Q: The target is a DUF1330 domain-containing protein from Pseudomonadota.

Target sequence: MSAYVVFLRERTLDAGELDTYAKEAPAAREGHDLTPLAFYDDFEVLEGPTIEGGVILRFPDMQAARAWYHSPAYQAARAHRFKGAEYRVVLLDGIDAPPAA

Starting nanobody, numbered sequentially along the chain: QVQLVESGGGSVQAGGSLRLSCAASGSKIDDYLMAWFRQAPGKGREGVAVIIFGPTKYDAVKGRFTISQDNAKNTLYLQMNSLKPEDTAMYYCAAGLLGGPRLRYSEPESYNYWGQGTQVTVSS

The two are predicted to dock like this:
Amino acid sequence: MSAYVVFLRERTLDAGELDTYAKEAPAAREGHDLTPLAFYDDFEVLEGPTIEGGVILRFPDMQAARAWYHSPAYQAARAHRFKGAEYRVVLLDGIDAPPAA
Amino acid sequence: QVQLVESGGGSVQAGGSLRLSCAASGSKIDDYLMAWFRQAPGKGREGVAVIIFGPTKYDAVKGRFTISQDNAKNTLYLQMNSLKPEDTAMYYCAAGLLGGPRLRYSEPESYNYWGQGTQVTVSS
């Protein structure tokens, strides 16, 4: 079943660190099968705390999502995201079949 | 760092078509948020259309403009059909880094790299 990583940016802390994250994240996607389904821009908080934006990434399964997230390249980029902003990030196991390869 | 060079602008009668091209060098465009903006005299830059890596997100003006990219040629395109005098503007190709401090794709502040622009003039 497809897996989903959901990012909610709650508060920006350091724009320069977010710039570094954005420069390094593309290399971390190489070799991983992920598809953006929602990628910041317009949103509306229907309930709960304010956010600045959100992302939904789809992966073929939970193992593929974990492989990307824990990859050395993503972990290096992630260090800058941690300094740059407060996020809530969750990995969800989906109930749908992944798209055919 | 990516460098962007637009081409394909020109003068055309209302109802006509143009295809804008944006040749990229220095980096592969398939890793970027790629967009077209336009700016009429005395106005700010206005978002026209955007592609995100993976699924294409179109923001074409009422279905008349279509954004596309050819990753093998490292080139972004804007097909402009049924042109109107109000489409007269300088058109810019832009590339943004995903997940940076700016989160609005329609806002020019979300884009890090810009071409020099190509003029489109539509006469009635």

A: Every structure and binding effect described here is computed, and none is measured.

Q: The first candidate has arginine in place of Leu98, in the nanobody's CDR3 loop. How does it fare?

A: The starting design has no reliably predicted pose, so Leu98 has no known partners. The candidate ranks lower. It does not settle on the target either, leaving no contacts to explain the cost of exchanging a nonpolar side chain for a positive one.

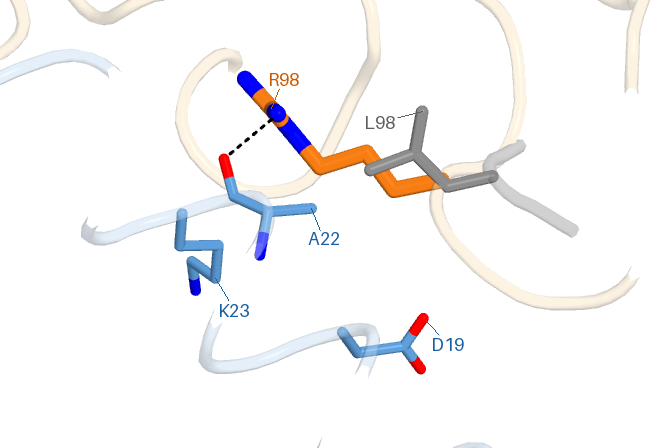
Arginine in place of Leu98 near the target's Asp19, Ala22 and Lys23, with the old side chain gray, the new one orange and target residues blue. Dashes in these pictures mark polar contacts in a single prediction; only those that persist from model to model count as bonds in the text.

Q: What about glutamate in place of Phe53, in CDR2?

A: Phe53 likewise has no dependable contacts. The calculation disfavors this change, and the pose stays uncertain. Losing a broad hydrophobic ring or gaining a negative charge could be responsible.

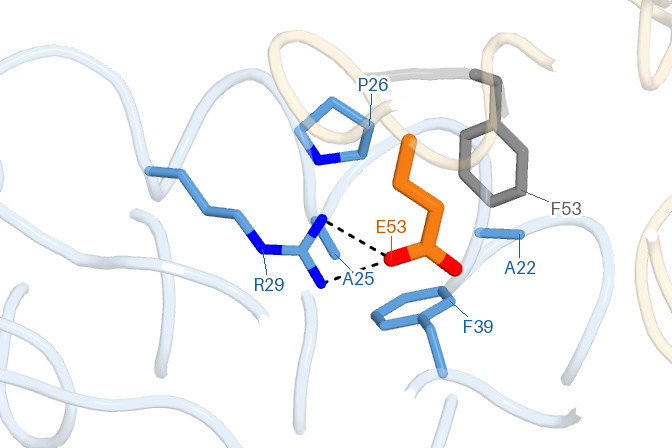
Glutamate in place of Phe53, with the target's Pro26, Arg29 and Phe39.

Q: And leucine in place of Pro101, in CDR3?

A: The proline's partners are also unknown. This candidate underperforms in silico and remains without a firm placement. Leucine allows the backbone more freedom than proline, though nothing shows whether that is the cause.

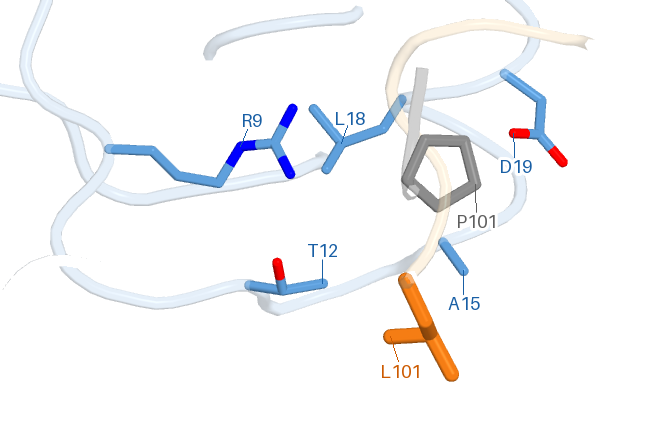
Leucine in place of Pro101, with the target's Arg9, Thr12, Ala15 and Asp19.

Q: Further along CDR3, what does asparagine in place of Arg104 do?

A: No contacts can be assigned to Arg104 in the starting design. The candidate ranks worse, so the start remains the parent sequence. The change shortens the side chain and removes its charge, but with the pose still unresolved, neither can be blamed.

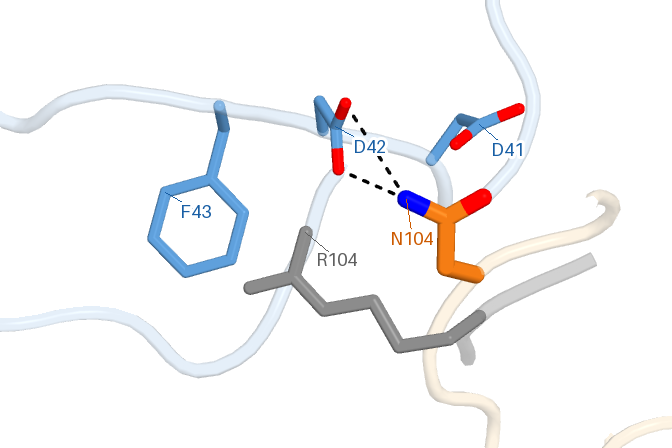
Asparagine in place of Arg104, with the target's Asp41, Asp42 and Phe43.

Q: Next door, how does valine in place of Tyr105 compare?

A: Tyr105 has no established partners either. The candidate ranks higher and becomes the parent sequence. A credible pose appears, with Val105 against the target's Phe39 and Asp41 and a main-chain hydrogen bond pairing it with the target's Tyr40. Valine favors an extended backbone, which may help CDR3 line up along this stretch.

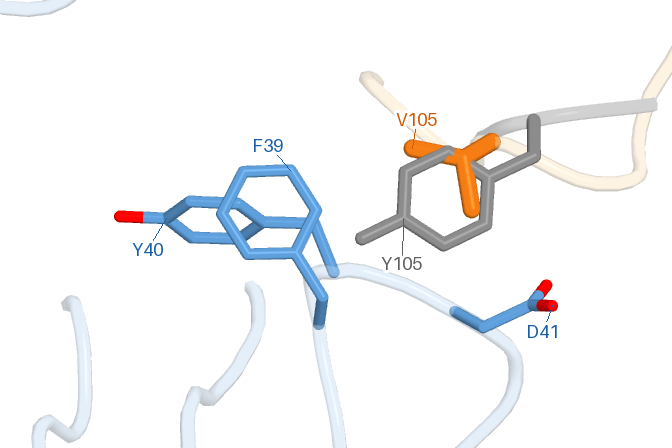
Valine in place of Tyr105, with the target's Phe39, Tyr40 and Asp41.

Q: With Val105 kept, what comes of phenylalanine in place of Pro101?

A: In the parent sequence, Pro101 only grazes the target's Arg9, Thr12 and Glu52. The change is expected to reduce affinity, and the pose becomes unreliable again. This arrangement of the loop may need proline's rigidity or lack room for a large ring.

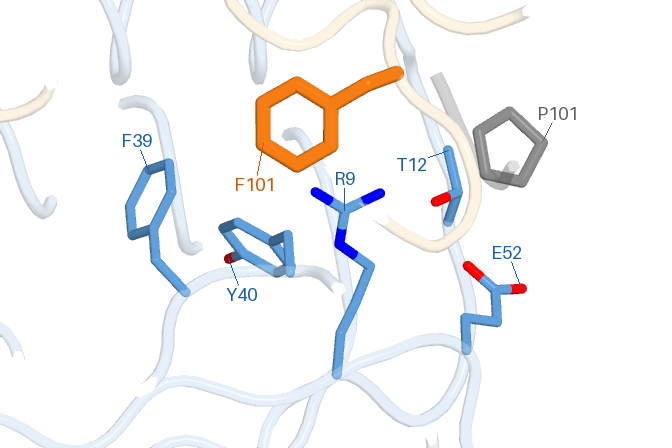
Phenylalanine in place of Pro101, overlaid on the parent pose with the target's Arg9, Thr12 and Glu52.

Q: What happens with methionine in place of Phe53?

A: The nanobody's Phe53 rests on the target's Pro26, Arg29 and Phe39, and its backbone hydrogen-bonds to Arg29. The candidate ranks about the same, and the parent sequence stays. Met53 keeps that bond and lies against Arg29, Pro36 and Phe39, while the nanobody's Leu98 loses a backbone hydrogen bond to the target's Asp19. Another sizable hydrophobic side chain apparently serves about as well here.

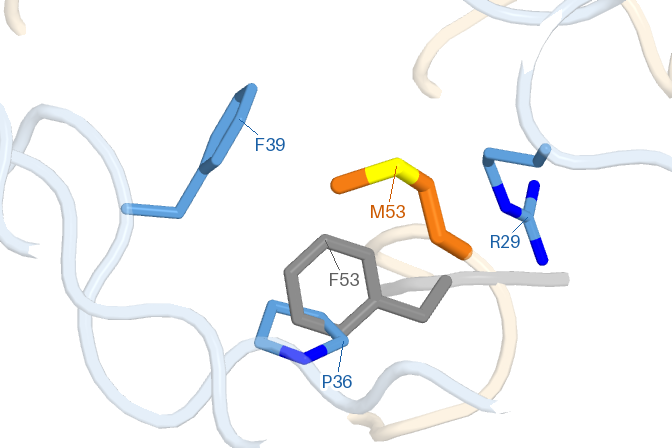
Methionine in place of Phe53, with the target's Arg29, Pro36 and Phe39.

Q: The next candidate combines phenylalanine in place of Pro101, lysine in place of Arg104 and tyrosine in place of Val105. How does it do?

A: Beforehand, Pro101 brushes the target's Arg9, Thr12 and Glu52. Arg104 lies against Asp41 and Phe43 and hydrogen-bonds to the Glu52 backbone, while Val105 touches Phe39 and Asp41 and pairs with the Tyr40 backbone. The combination outperforms the parent sequence in silico by a wide margin, and all three changes are carried forward.

The pose shifts. Phe101 sits on the target's Thr12 and Ala15, its backbone hydrogen-bonding to Arg9 and Asp19. Lys104 lightly touches Asp41, Asp42 and Phe43. Tyr105 lies on Tyr40 and Asp41, with a backbone hydrogen bond to Asp41.

Elsewhere, the nanobody's Lys57 reaches the target's Asp41, and its Leu97 reaches Lys23. Its Phe53 trades the target's Pro26 for Pro36, and the backbone bonds from Phe53 to Arg29 and from Leu98 to Asp19 disappear.

No single change can take the credit. Phe101 and Tyr105 each rank below the residue they now replace in earlier settings, which suggests that their value depends on their neighbors and the shifted pose.

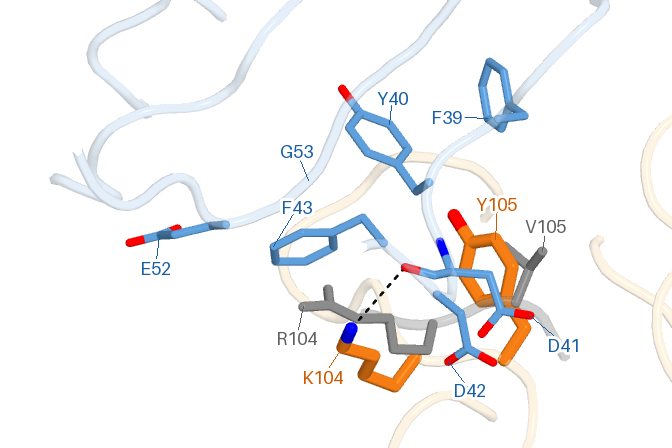
Tyrosine in place of Val105 and lysine in place of Arg104, with the target's Tyr40, Asp41, Asp42 and Phe43.

Q: On that parent sequence, what is the effect of serine in place of Gly99?

A: This CDR3 glycine hydrogen-bonds through its backbone to the target's Arg9. The candidate ranks far lower and has no dependable pose. Even a small side chain may crowd the interface or hinder a backbone turn that glycine adopts easily.

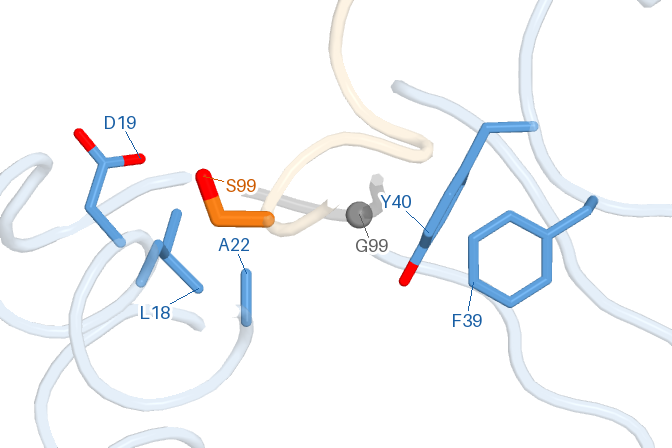
Serine in place of Gly99, overlaid on the parent pose with the target's Leu18, Asp19, Ala22 and Phe39.

Q: And histidine in place of Tyr105?

A: Tyr105 leans on the target's Tyr40 and Asp41, with its backbone bonded to Asp41. Histidine is strongly disfavored by the calculation, and the nanobody can no longer be placed with confidence. Its polar ring may pack less well here than tyrosine's larger ring or, in the earlier pose, nonpolar valine.

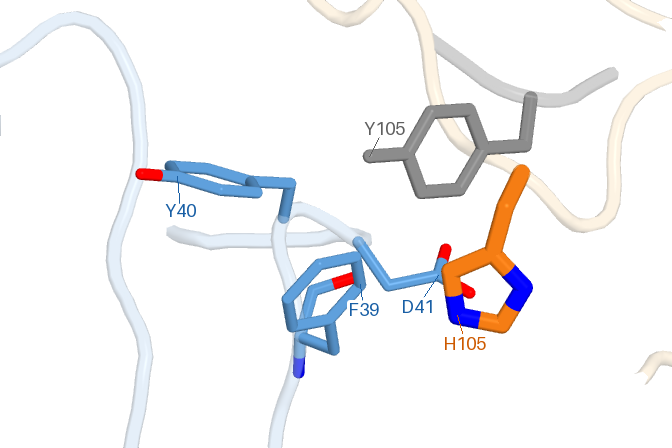
Histidine in place of Tyr105, with the target's Phe39, Tyr40 and Asp41.

Q: How about aspartate in place of Gly100?

A: Like Gly99, this CDR3 glycine makes a backbone hydrogen bond to the target's Arg9. A large drop in affinity is predicted, and the pose is lost. Although aspartate could in principle pair with arginine, it may strain the turn or bring negative charge too near the target's Asp19.

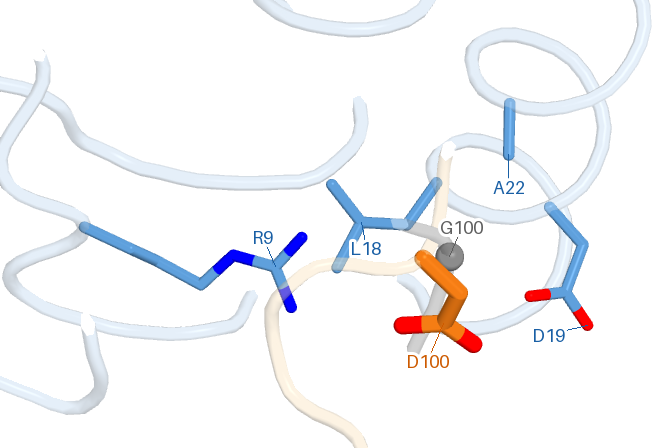
Aspartate in place of Gly100, overlaid on the parent pose with the target's Arg9, Leu18 and Asp19.

Q: Over in CDR2, what does leucine in place of Pro55 do?

A: Pro55 makes no consistent contact with the target. The candidate ranks better and becomes the parent sequence. Leu55 has no lasting contact either, but the nanobody's Tyr105 gains a hydrogen bond to the backbone of the target's Phe39. The effect seems indirect, perhaps a relaxing of CDR2, and the leucine's own contacts do not explain it.

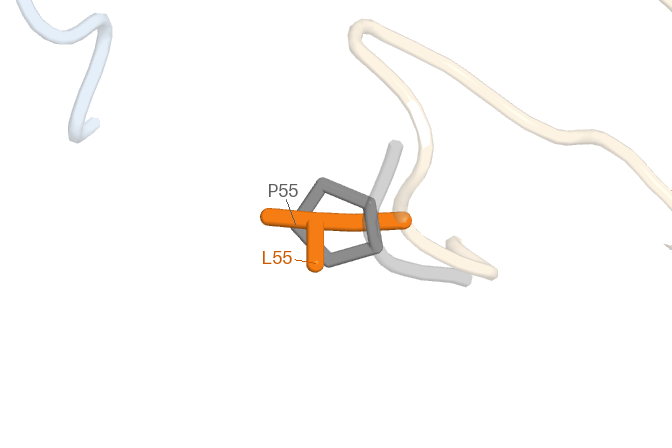
Leucine in place of Pro55, with no target residue close enough to be drawn.

Q: With Leu55 kept, how does aspartate in place of Leu97 fare?

A: Leu97, in CDR3, nestles against Asp19 and Lys23 on a target helix. This candidate ranks much worse, with no trustworthy pose. Leucine probably uses the carbon portions of those charged residues. Aspartate offers less nonpolar surface and may be repelled by Asp19, despite the nearby lysine.

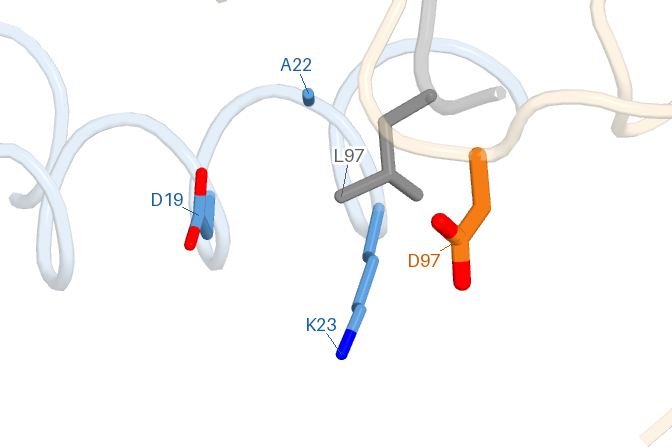
Aspartate in place of Leu97, with the target's Asp19, Ala22 and Lys23.

Q: What about threonine in place of Ile52, phenylalanine in place of Leu98 and phenylalanine in place of Leu103, all together?

A: Ile52 in CDR2 and Leu98 in CDR3 both press on the target's Phe39. Leu103, also in CDR3, lies against the target's Arg9 and Tyr40 and pairs backbones with Asp41. The candidate underperforms badly in silico, and its placement becomes uncertain. Threonine reduces the hydrophobic cover on Phe39 and the rings may crowd the interface, but this candidate cannot separate those effects.

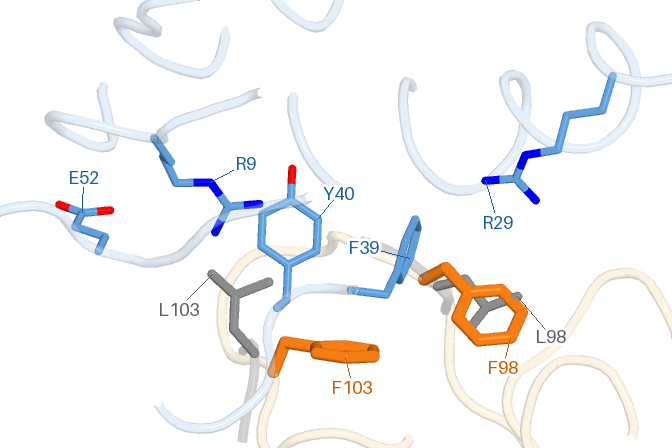
Phenylalanine in place of both Leu103 and Leu98, with the target's Arg9, Arg29, Phe39 and Tyr40.

Q: What does leucine in place of Gly99 give?

A: Gly99 still makes its backbone bond to the target's Arg9. The calculation heavily disfavors leucine, and no convincing pose remains. Since both a small polar side chain and a larger nonpolar one fare poorly, the position likely needs glycine's small size or backbone freedom.

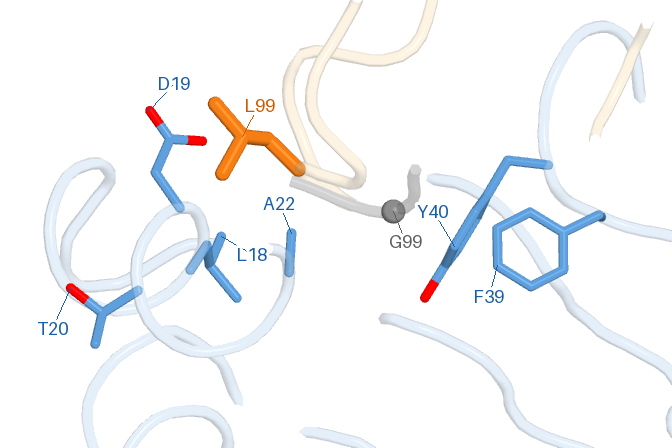
Leucine in place of Gly99, overlaid on the parent pose with the target's Leu18, Asp19, Ala22 and Phe39.

Q: And phenylalanine in place of Leu98 on its own?

A: Leu98 sits against the target's Phe39. The candidate ranks lower and is not kept. Phe98 still touches Phe39, but the nanobody's Tyr105 loses its hydrogen bond to that residue's backbone, and its Lys57 exchanges packing on the target's Asp41 for a salt bridge. The bulkier ring may nudge the interface out of its better fit. Because the pose survives, the triple candidate's larger loss probably involves Thr52, Phe103 or both.

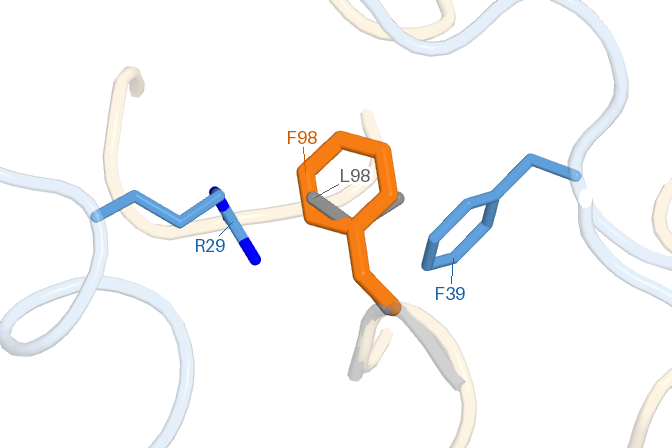
Phenylalanine in place of Leu98, with the target's Arg29 and Phe39.

Q: Which design comes out best overall?

A: The one with leucine in place of Pro55, phenylalanine in place of Pro101 and lysine in place of Arg104, with Tyr105 restored. It ranks far higher than the start, and its interface is predicted with confidence.

Final nanobody: QVQLVESGGGSVQAGGSLRLSCAASGSKIDDYLMAWFRQAPGKGREGVAVIIFGLTKYDAVKGRFTISQDNAKNTLYLQMNSLKPEDTAMYYCAAGLLGGFRLKYSEPESYNYWGQGTQVTVSS

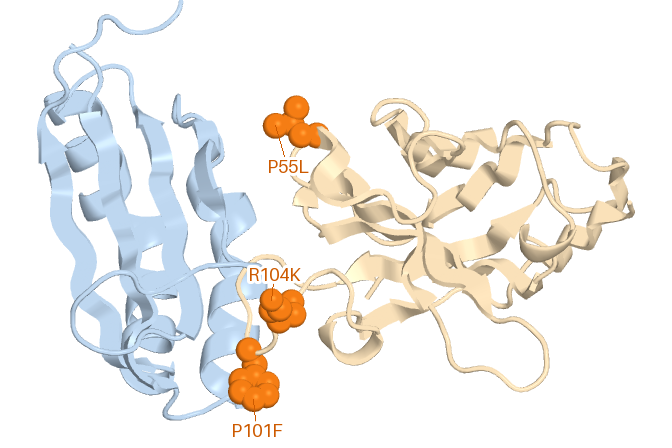
The whole final complex, with the target pale blue, the nanobody pale orange and the side chains that differ from the start as orange spheres.

Q: What does this target want from a binder?

A: The predictions favor hydrophobic cover on the target's Phe39, supplied by the nanobody's Ile52, Phe53 and Leu98. Methionine does about as well at 53 in the earlier pose, while leucine suits 98 better than phenylalanine. They also favor nonpolar packing on the target's helical face, with Leu97 on Asp19 and Lys23, and Phe101 on Thr12 and Ala15.

Backbone hydrogen bonds appear to anchor CDR3. The nanobody's Gly99, Gly100 and Phe101 engage the target's Arg9, and its Leu103 and Tyr105 engage Asp41. The Tyr105 side chain also reaches the Phe39 backbone, and positively charged Lys104 forms a salt bridge with the target's Asp42. Phe101, Lys104 and Tyr105 are favored as a set, and Leu55 seems to help from outside the interface.

The calculations argue against replacing either glycine, putting aspartate at 97 or histidine at 105, and combining threonine at 52 with phenylalanines at 98 and 103. Charges at 53 and 98 are also disfavored, though only in the starting design, whose pose is uncertain.